Our starting design was an antibody Fv, with a heavy chain (HC) and a light chain (LC), set against a Rieske domain-containing protein from Chitinophagaceae. The HC lay across the target's loops, while the LC reached over neighbouring strands.

The target sequence: MDRKDFLKKACGSCAAIALGTFFTSSLLESCKTPALSMSKATPANGSISLPLADFANSDFKLVRVSNYNYDVAVIKQSSGNYIALLLMCTHAGQALTKAGNGYLCPLHGSRFSTTGEVVKGPATDPLEHLEIKIENQNLLVKLDPDYYS

The starting design: VH: DVQLQESGPSLVKPSQTLSLTCSVTGDSVGRRFWSWIRKFPGNRLEYMGFVSFSGRTFYNPSLKSRISITRDTSKNQYYLDLNSVTTEDTATYYCANSGLDYWGQGTLVTVSA VL: DIVLTQSPATLSVTPGNSVSLSCRASQSLEFSLHWYQQKSHESPRLLIKYADTLVSGIPSRFSGSGSGTDFTLSINSVETEDFGMYFCQQDLQTLRTFGGGTKLEIK

Folding the sequences together gives this model.
Amino acid sequence: MDRKDFLKKACGSCAAIALGTFFTSSLLESCKTPALSMSKATPANGSISLPLADFANSDFKLVRVSNYNYDVAVIKQSSGNYIALLLMCTHAGQALTKAGNGYLCPLHGSRFSTTGEVVKGPATDPLEHLEIKIENQNLLVKLDPDYYS
Amino acid sequence: DVQLQESGPSLVKPSQTLSLTCSVTGDSVGRRFWSWIRKFPGNRLEYMGFVSFSGRTFYNPSLKSRISITRDTSKNQYYLDLNSVTTEDTATYYCANSGLDYWGQGTLVTVSA
Amino acid sequence: DIVLTQSPATLSVTPGNSVSLSCRASQSLEFSLHWYQQKSHESPRLLIKYADTLVSGIPSRFSGSGSGTDFTLSINSVETEDFGMYFCQQDLQTLRTFGGGTKLEIK
């Protein structure tokens, strides 16, 4: 499942977005955050590892996980704590896409806040939080074993 | 909160199919993964498998395709069928959510002639 | 299958004393190891998740430690309601497995 294709070339459109702060089209909105810390990770020992240094200048990272059905979002909160979200819609299990300051289910239109709370149904439950531990300056995010592809 | 309750026969004859129902309240069967676990005499626990919200399943290989886990979202229930049972299948059967933090009370099924 | 070996099989303790229960895995789990309590006539109750995270509502006298292959459940100042069976469980893989259990009983 590839959630980026909307997003289309998405960014081909976005290349001209010197005006992104003045425009509100759905395509432009989808392209406005190339600065979000997008990364790829391969699980080891049932978890993915992110250096804490990745959060020195960013509070958010979107992670594409190898051989896994869903992306993971990691958020550094103002308290200094981290949360990790499984980007799986709680209505019907559709993979979510990053949309604005939150997440969108392309199947039925549910929306979730950046921290995973429901903003718009039909979903009624918040996103699943994945367990995090910090070891040796790395953030370890434990993967739910039921979603390996 | 989520509550799970097992139901079904307490006695099954060898070679027949053991069929159990899990009734779920406080959550929707169509939105989660749901598991079956059994506990043998002597306190050995065995994970049997799950059914997903989409109907995808995973089964413990030791059950050798004897197992079927299905669901009915309209009744908010999911089911265990275990074919060709023997006395070795005598156990307390539990339904649980995928995180194994909500369990039913368990139901003892005895397989005996 | 990942084998979890719990020791001792039975542990007798006087209330007020502290105990440690061991779980050893046949391969590294990192921290994908959980602890359950099961009292007579009850279903299993999750105590500790991911090696050392105390579950909400569980008394703070319970704690977990370890990583990789060697894990410990500790009960500080055992109370009479703590007697029963204790199981470790791994979910590193989709096929979850459980340890054989430790019976905690009054001395």
């Amino acid at each position: 499942m590839d959630r980026k294709d909307f997003l289309k070339k998405a960014c081909g459109s976005c290349a001209a977005i010197a005006l992104g702060t003045f425009f509100t089209s759905s395509l432009l909105e989808s392209c406005k955050t190339p600065a979000l810390s997008m990364s790829k990770a391969t699980p080891a020992n049932g978890s993915i590892s992110l250096p804490l240094a990745d959060f020195a200048n960013s509070d958010f990272k979107l992670v594409r996980v190898s051989n896994y059905n869903y992306d993971v979002a990691v958020i550094k909160q103002s308290s200094g704590n981290y949360i990790a979200l499984l980007l799986m819609c709680t209505h019907a299990g559709q993979a979510l896409t990053k949309a604005g300051n939150g997440y969108l289910c392309p199947l039925h239109g549910s929306r979730f806040s950046t921290t995973g709370e429901v903003v718009k149904g039909p979903a009624t439950d918040p996103l699943e939080h994945l367990e995090i531990k910090i070891e040796n300056q790395n953030l370890l995010v434990k993967l739910d074993p039921d979603y390996y592809s | 909160d989520v509550q799970l309750q097992e139901s079904g026969p307490s006695l099954v004859k060898p070679s027949q199919t053991l069929s159990l129902t899990c009734s779920v309240t406080g959550d929707s069967v169509g939105r989660r993964f749901w598991s079956w676990i059994r506990k043998f005499p002597g306190n050995r626990l065995e994970y049997m498998g799950f059914v997903s919200f989409s109907g995808r399943t995973f089964y413990n290989p030791s059950l050798k395709s004897r197992i079927s886990i299905t669901r009915d979202t309209s009744k908010n229930q999911y089911y265990l069928d275990l074919n060709s049972v023997t006395t070795e299948d005598t156990a307390t059967y539990y339904c649980a959510n995928s995180g194994l933090d909500y369990w039913g009370q368990g139901t003892l099924v005895t397989v005996s002639a | 299958d990942i084998v979890l070996t719990q020791s001792p099989a039975t542990l007798s303790v006087t209330p007020g004393n502290s105990v440690s229960l061991s779980c050893r895995a046949s391969q590294s789990l990192e921290f994908s190891l959980h602890w359950y309590q099961q009292k007579s006539h009850e279903s299993p109750r999750l105590l500790i998740k991911y090696a050392d995270t105390l579950v909400s509502g569980i008394p703070s006298r319970f704690s977990g430690s370890g990583s990789g292959t060697d894990f410990t459940l500790s009960i500080n100042s055992v109370e009479t309601e703590d007697f029963g069976m204790y199981f470790c469980q791994q979910d590193l893989q989709t096929l979850r497995t459980f340890g054989g259990g430790t019976k905690l009983e009054i001395k």

Numbering ran sequentially along each chain, without an antibody numbering scheme, and residues lacking an HC or LC label belong to the target. Every structure and every change in binding came from computation, and none was measured.

The HC rested aromatic rings on the loops around M88 and D146 and formed a salt bridge to D125. The LC gathered around the strand lysines K133 and K142 and also reached D146. A script chose the substitutions, and each candidate was built on and compared with the best design so far, which I'll call the template.

## Candidate 1

We began with HC F53→G and LC T94→A. HC F53, in CDR-H2, had packed against M88, A92 and G93, while LC T94, in CDR-L3, had hydrogen-bonded to the backbone of P145.

The predicted affinity showed a steep decline from the template. The model could not place the binder reliably. Glycine removed a whole ring and alanine removed a hydroxyl, so either loss could have mattered.

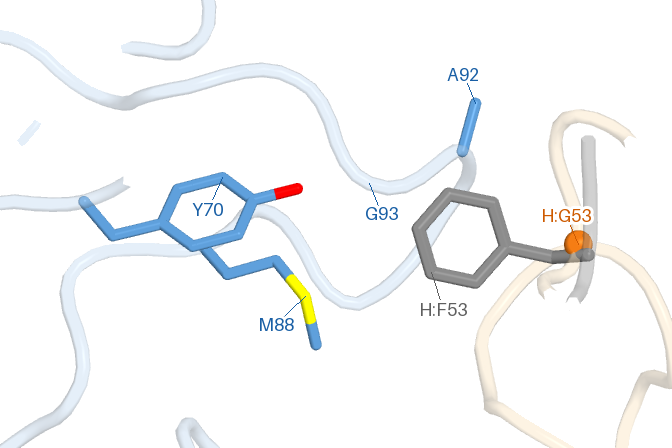
HC F53→G beside Y70, M88, A92 and G93, with the old side chain gray, the new one orange and target residues blue, as in all the close-ups. Each close-up shows one of several predicted models, with close polar atoms joined by dashes; some don't hold up in repeat predictions, and the text doesn't count them.

## Candidate 2

Next came LC F31→M and LC D52→S. LC F31, in CDR-L1, had lain against the strand residues K133, L140 and K142. LC D52, in CDR-L2, had formed a salt bridge with K133.

This mutant was expected to bind far less avidly than the template, and no dependable pose emerged. Both substitutions altered partners of K133, one a flat packing surface and the other an opposite charge. This candidate alone could not separate their effects.

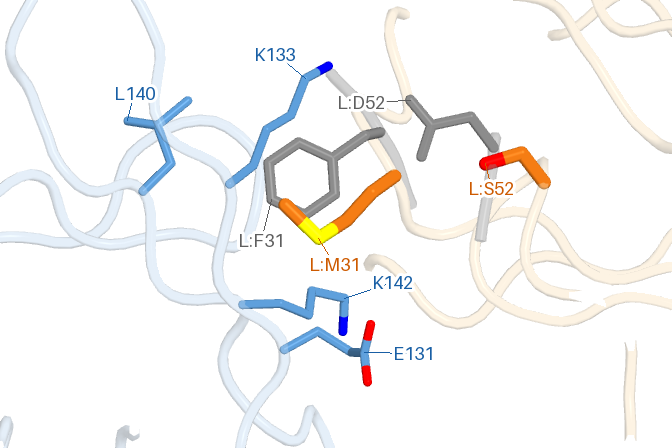
LC F31→M and LC D52→S among E131, K133, L140 and K142.

## Candidate 3

Here we had HC F53→I and LC Y50→P. HC F53 had covered M88, A92 and G93. LC Y50, in CDR-L2, had packed against E131 and K142 and made a backbone hydrogen bond to K133.

Here's what the pair did: it sharply lowered predicted affinity. The binding geometry became uncertain. Isoleucine lacks a ring's broad face, and proline both removes a ring and constrains the backbone, so each was a plausible cause.

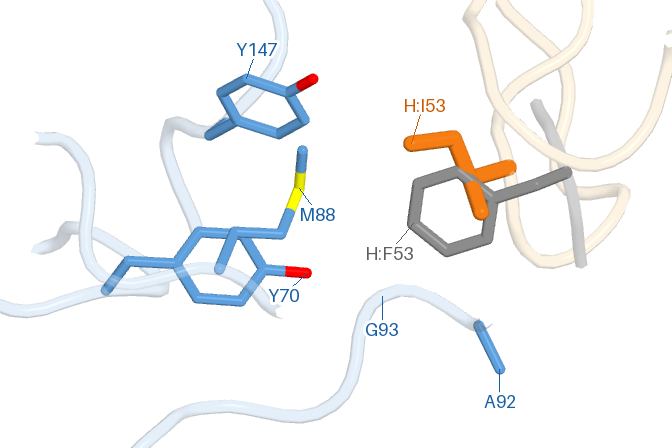
HC F53→I, laid onto the earlier design's pose, near Y70, M88, A92, G93 and Y147.

## Candidate 4

LC F31→M then appeared alone, replacing the ring that had sat against K133, L140 and K142.

Grafting it onto the template greatly loosened the modelled grip, leaving no trustworthy pose. So this substitution was enough to produce a loss like that of candidate 2. Methionine is hydrophobic but flexible, and I infer that it substituted poorly for a rigid ring against the leucine and the lysines' hydrocarbon stems.

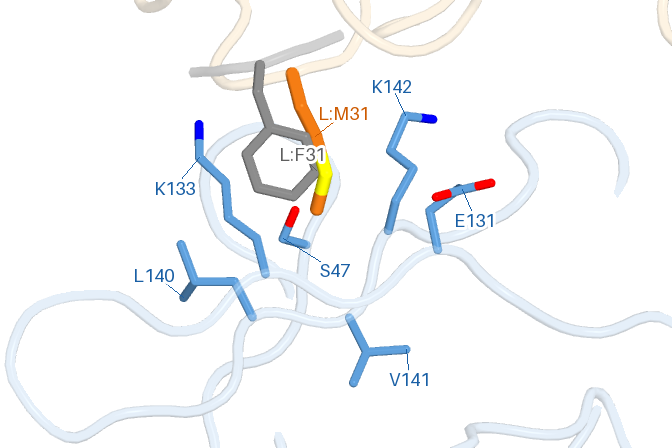
LC F31→M with S47, E131, K133, L140, V141 and K142.

## Candidate 5

This candidate combined LC E30→D and LC R96→H. LC E30, in CDR-L1, had packed on N45, hydrogen-bonded to S47 and formed a salt bridge with K142. LC R96, in CDR-L3, had paired with the acidic D146.

The affinity forecast was a large drop from the template, and the model settled on no convincing arrangement. Aspartate keeps the charge but shortens the reach, while histidine is shorter than arginine and mostly neutral. Either might have missed its partner.

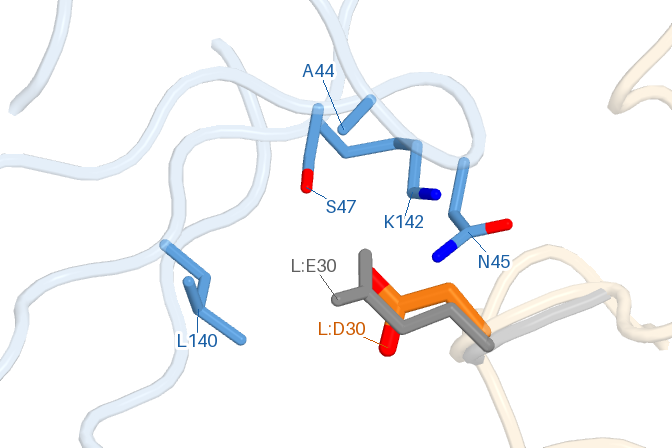
LC E30→D, laid onto the earlier design's pose, near A44, N45, S47, L140 and K142.

## Candidate 6

The substitutions were HC R32→G and LC E30→R. HC R32, in CDR-H1, had made a salt bridge to D125, and LC E30 had engaged N45, S47 and K142.

The mutant was predicted to bind less avidly than the template. HC G32 made no lasting contact. LC R30 packed on N45 and L140 and hydrogen-bonded to the backbone of A44. Meanwhile K142 lost its hydrogen bond with LC S32, but gained a salt bridge and a backbone hydrogen bond with LC D91. The missing link to D125 may have been costly, although the charge reversal could also have contributed.

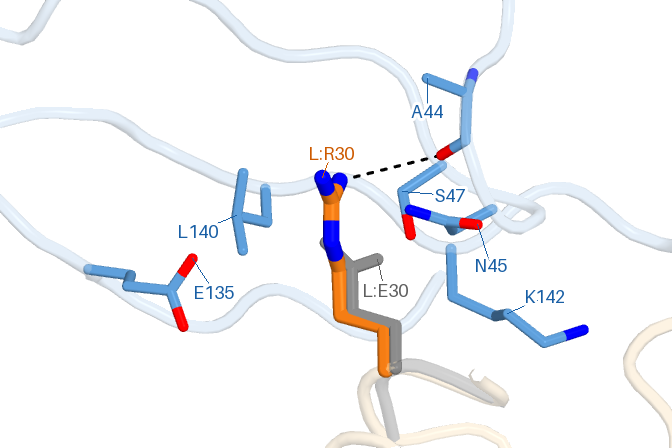
LC E30→R with A44, N45, S47, E135, L140 and K142.

## Candidate 7

Now we had HC S98→T and LC F31→V. HC S98, in CDR-H3, had only grazed D146, whereas LC F31 had rested on K133, L140 and K142.

Together they cut computed affinity heavily, and the binder's position was left unresolved. I suspect valine was too small to span the patch, though the threonine was never tested separately.

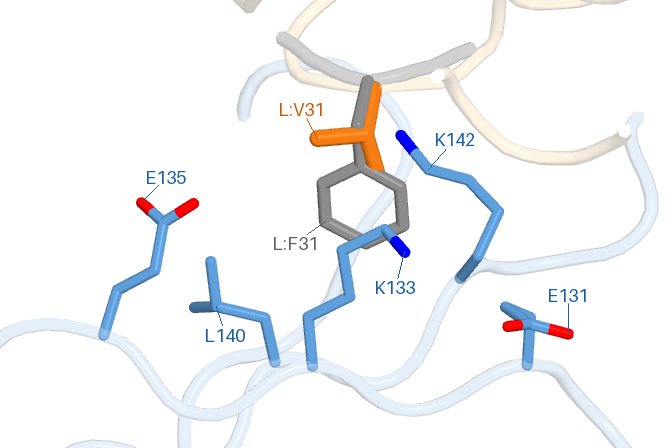
LC F31→V, laid onto the earlier design's pose, near E131, K133, E135, L140 and K142.

## Candidate 8

LC S32→A came with LC T94→K. The serine, in CDR-L1, had hydrogen-bonded to K142, and the threonine to the backbone of P145.

Adding these to the template loosened its predicted grip. LC A32 merely packed against K142, while LC K94 lay on Y148 and hydrogen-bonded to its backbone. LC D91 gained packing on P145. LC E30 lost its salt bridge to K142 and sat close to the like-charged E135. Weaker polar support for K142 was one possible explanation.

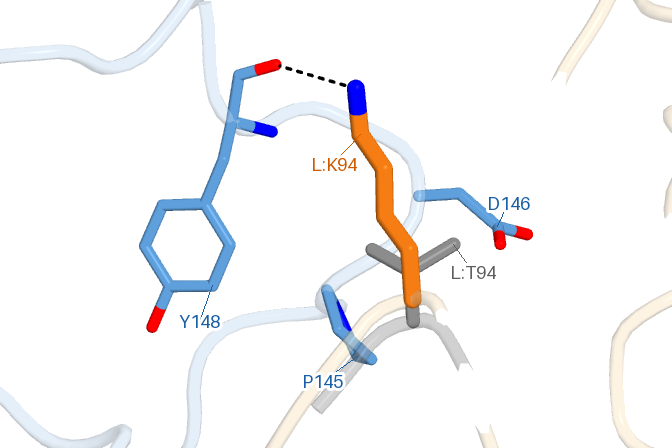
LC T94→K with P145, D146 and Y148.

## Candidate 9

This pair was LC F31→Y and LC T53→M. LC F31 had packed on K133, L140 and K142, and LC T53, in CDR-L2, had hydrogen-bonded to E131.

Predicted affinity fell far below the template's, with no reliable docking. Tyrosine kept the ring but added a hydroxyl that may have been hard to accommodate. Methionine gave up a polar partner for E131. Neither could be singled out.

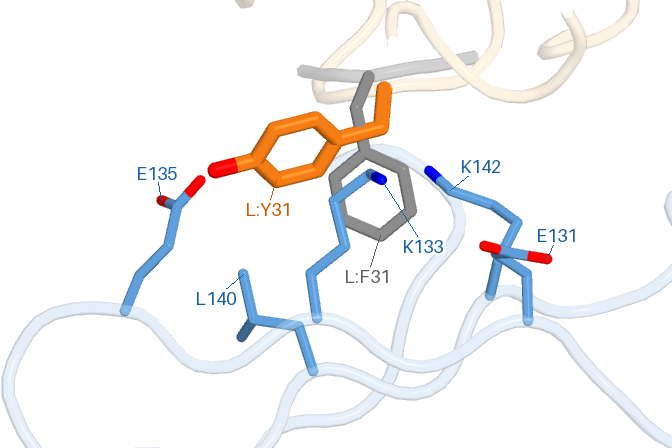
LC F31→Y, laid onto the earlier design's pose, near E131, K133, E135, L140 and K142.

## Candidate 10

LC T94→M was tried by itself, replacing the threonine that had hydrogen-bonded to the P145 backbone.

This mutant was expected to bind much less avidly than the template, and its placement was too uncertain to read contacts from. Methionine cannot donate a side-chain hydrogen bond, so perhaps this loop, with its exposed backbone and acidic D146, needed a polar neighbour.

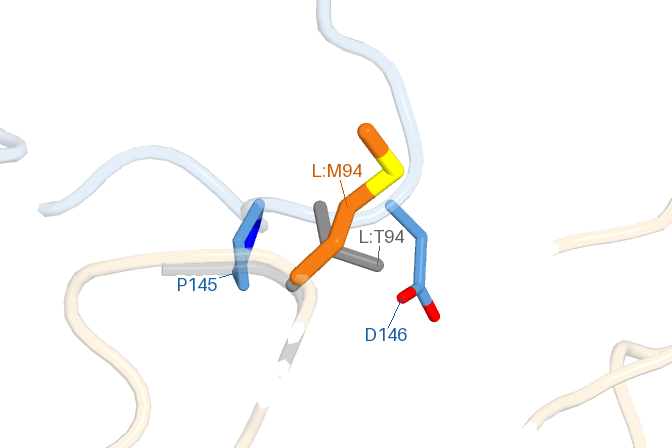
LC T94→M with P145 and D146.

## Candidate 11

Then came LC F31→R and LC T53→Q, at the ring that had covered K133, L140 and K142 and the hydroxyl that had bonded to E131.

Their effect was to lower modelled affinity severely. The model found no credible pose. Arginine would have brought positive charge between the target's lysines, a likely liability, although glutamine's part remained unknown.

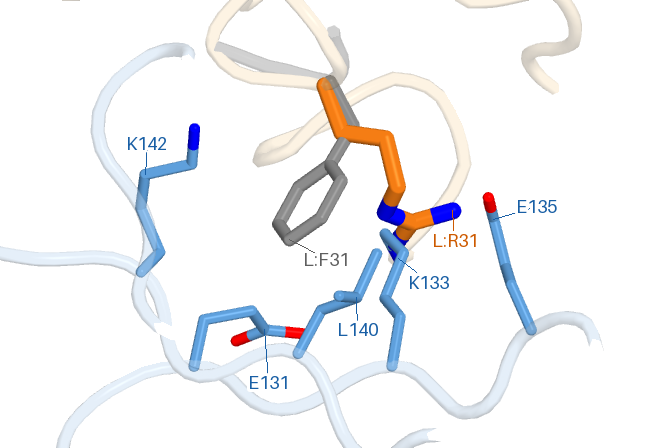
LC F31→R, laid onto the earlier design's pose, near E131, K133, E135, L140 and K142.

## Candidate 12

LC Y50→F removed just a hydroxyl. The tyrosine had packed against E131 and K142, with a backbone hydrogen bond to K133.

Grafting it onto the template left the predicted grip about the same, and the template was retained. Phenylalanine still packed on E131 and K142, but the bond to K133 was absent. K142 exchanged its salt bridge with LC E30 for one with LC D91, which also made a backbone hydrogen bond to it. The ring apparently mattered more than the hydroxyl.

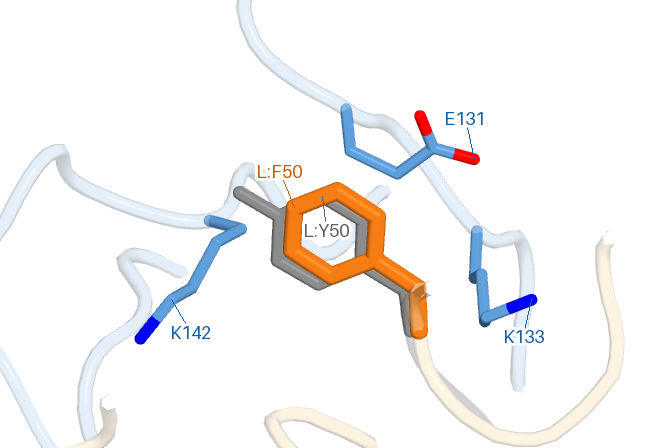
LC Y50→F with E131, K133 and K142.

## Candidate 13

LC T94→K appeared alone, again replacing the hydrogen-bond partner of the P145 backbone.

The affinity prediction showed an improvement, and this became the template. LC K94 packed against D146. No salt bridge was seen, but a positive, polar side chain plausibly suited this acidic loop better than methionine had. The comparison also pointed to LC S32→A as the liability in candidate 8, which differed only by that substitution.

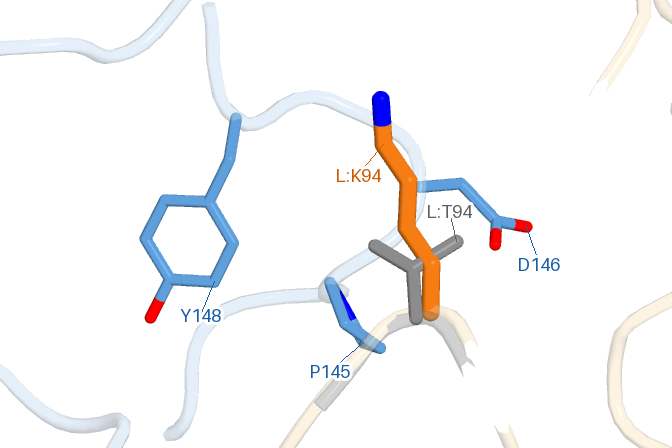
LC T94→K beside P145, D146 and Y148.

## Candidate 14

On the template carrying LC K94 came HC F33→I and LC L92→V. HC F33, in CDR-H1, had packed on D146 and Y147, and LC L92, in CDR-L3, on N45.

This mutant was predicted to bind far more avidly than the template, and both substitutions were carried forward. The smaller side chains kept the same partners. Elsewhere, HC F53 gained packing on Y147, LC F31 reached E131, and LC D91 made a backbone hydrogen bond to K142. The links from LC E30 to K142, LC Y50 to K133 and LC T53 to E131 were lost.

Trimming bulk may have let the chains settle differently, but these contacts did not clearly explain so large a gain, and neither substitution could be credited alone.

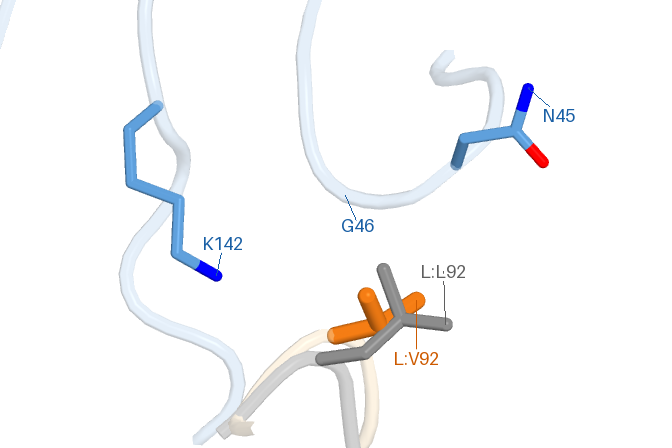
LC L92→V with N45, G46 and K142.

## Candidate 15

Next were HC G99→K and LC T53→K. HC G99, in CDR-H3, had had no consistent contact, and LC T53 by now only brushed E131 and K133.

Here's what they did: they raised predicted affinity, and both joined the template. HC K99 formed salt bridges with E128 and D144, and LC K53 formed one with E131. Long, positive side chains probably helped by reaching acidic loop residues that the short ones could not engage well, though their separate shares were unknown.

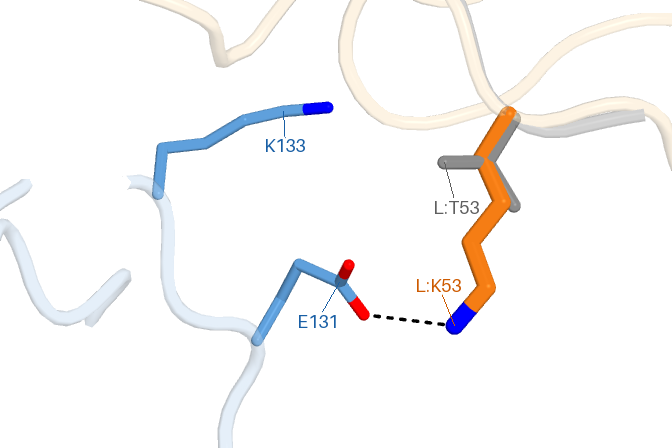
LC T53→K with E131 and K133.

## Candidate 16

LC F31→W enlarged the ring that, in this template, had packed against E131, K133, L140 and K142.

Putting it on the template weakened the computed grip. Tryptophan still covered K133, L140 and K142, but no longer E131, and LC D52 lost its salt bridge to K133. The larger ring may have disturbed that lysine, suggesting that size mattered as well as aromatic character.

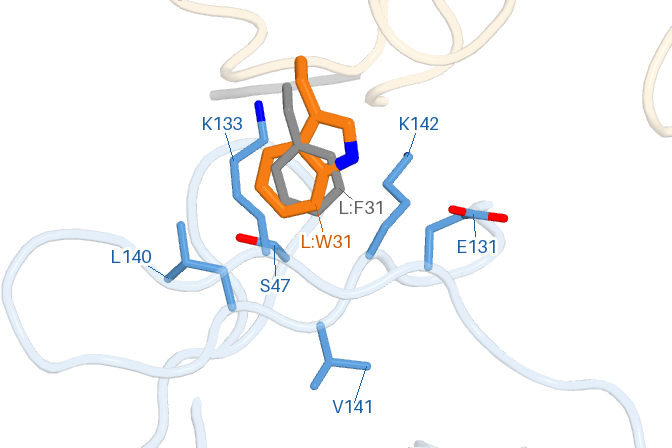
LC F31→W with S47, E131, K133, L140, V141 and K142.

## Candidate 17

LC S32→R replaced a serine that had both hydrogen-bonded to K142 and packed against it.

The predicted affinity declined steeply from the template, and no well-defined complex remained. Arginine probably crowded and repelled K142. Together with the alanine result, this suggested a need for a small hydrogen-bonding side chain.

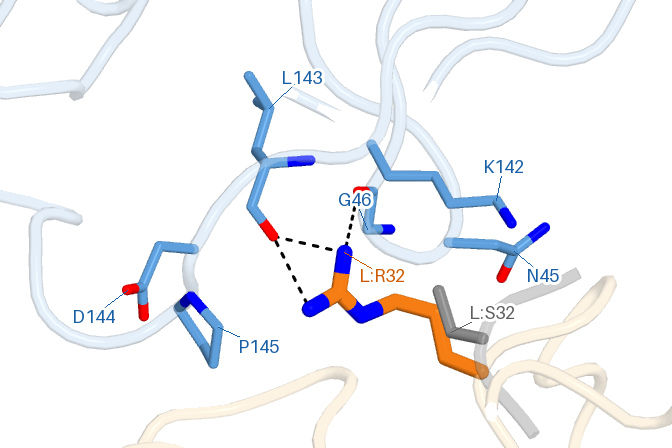
LC S32→R with N45, G46, K142, L143, D144 and P145.

## What the target wanted

The best design overall was candidate 15, carrying HC F33→I, HC G99→K, LC T53→K, LC L92→V and LC T94→K. It was predicted to bind far better than the start, with a confidently modelled interface.

Its sequence: VH: DVQLQESGPSLVKPSQTLSLTCSVTGDSVGRRIWSWIRKFPGNRLEYMGFVSFSGRTFYNPSLKSRISITRDTSKNQYYLDLNSVTTEDTATYYCANSKLDYWGQGTLVTVSA VL: DIVLTQSPATLSVTPGNSVSLSCRASQSLEFSLHWYQQKSHESPRLLIKYADKLVSGIPSRFSGSGSGTDFTLSINSVETEDFGMYFCQQDVQKLRTFGGGTKLEIK

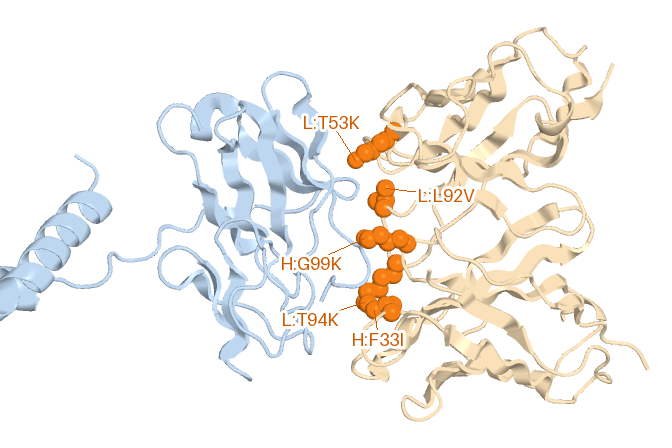
The whole final complex, with the target pale blue, the binder pale orange and the side chains that differ from the start as orange spheres.

On the acidic loops, the predictions favored positive side chains. HC R31 and HC R32 paired with D125, HC K99 with E128 and D144, LC K53 with E131, and LC R96 with D146. LC K94 lay against D146 and Y148 and hydrogen-bonded to the Y148 backbone.

Around the strand lysines, they favored rings and polar or acidic partners: phenylalanine at LC 31, tyrosine or phenylalanine at LC 50, and a small serine at LC 32, with LC D52 facing K133 and LC D91 facing K142. Smaller branched residues at HC 33 and LC 92 were favored as a pair. HC F53, against M88, G93 and Y147, looked worth keeping, although it was only ever changed alongside another residue.

What the predictions argued against was replacing LC F31, even with another ring, losing the hydroxyl or adding positive bulk at LC 32, and putting methionine at LC 94.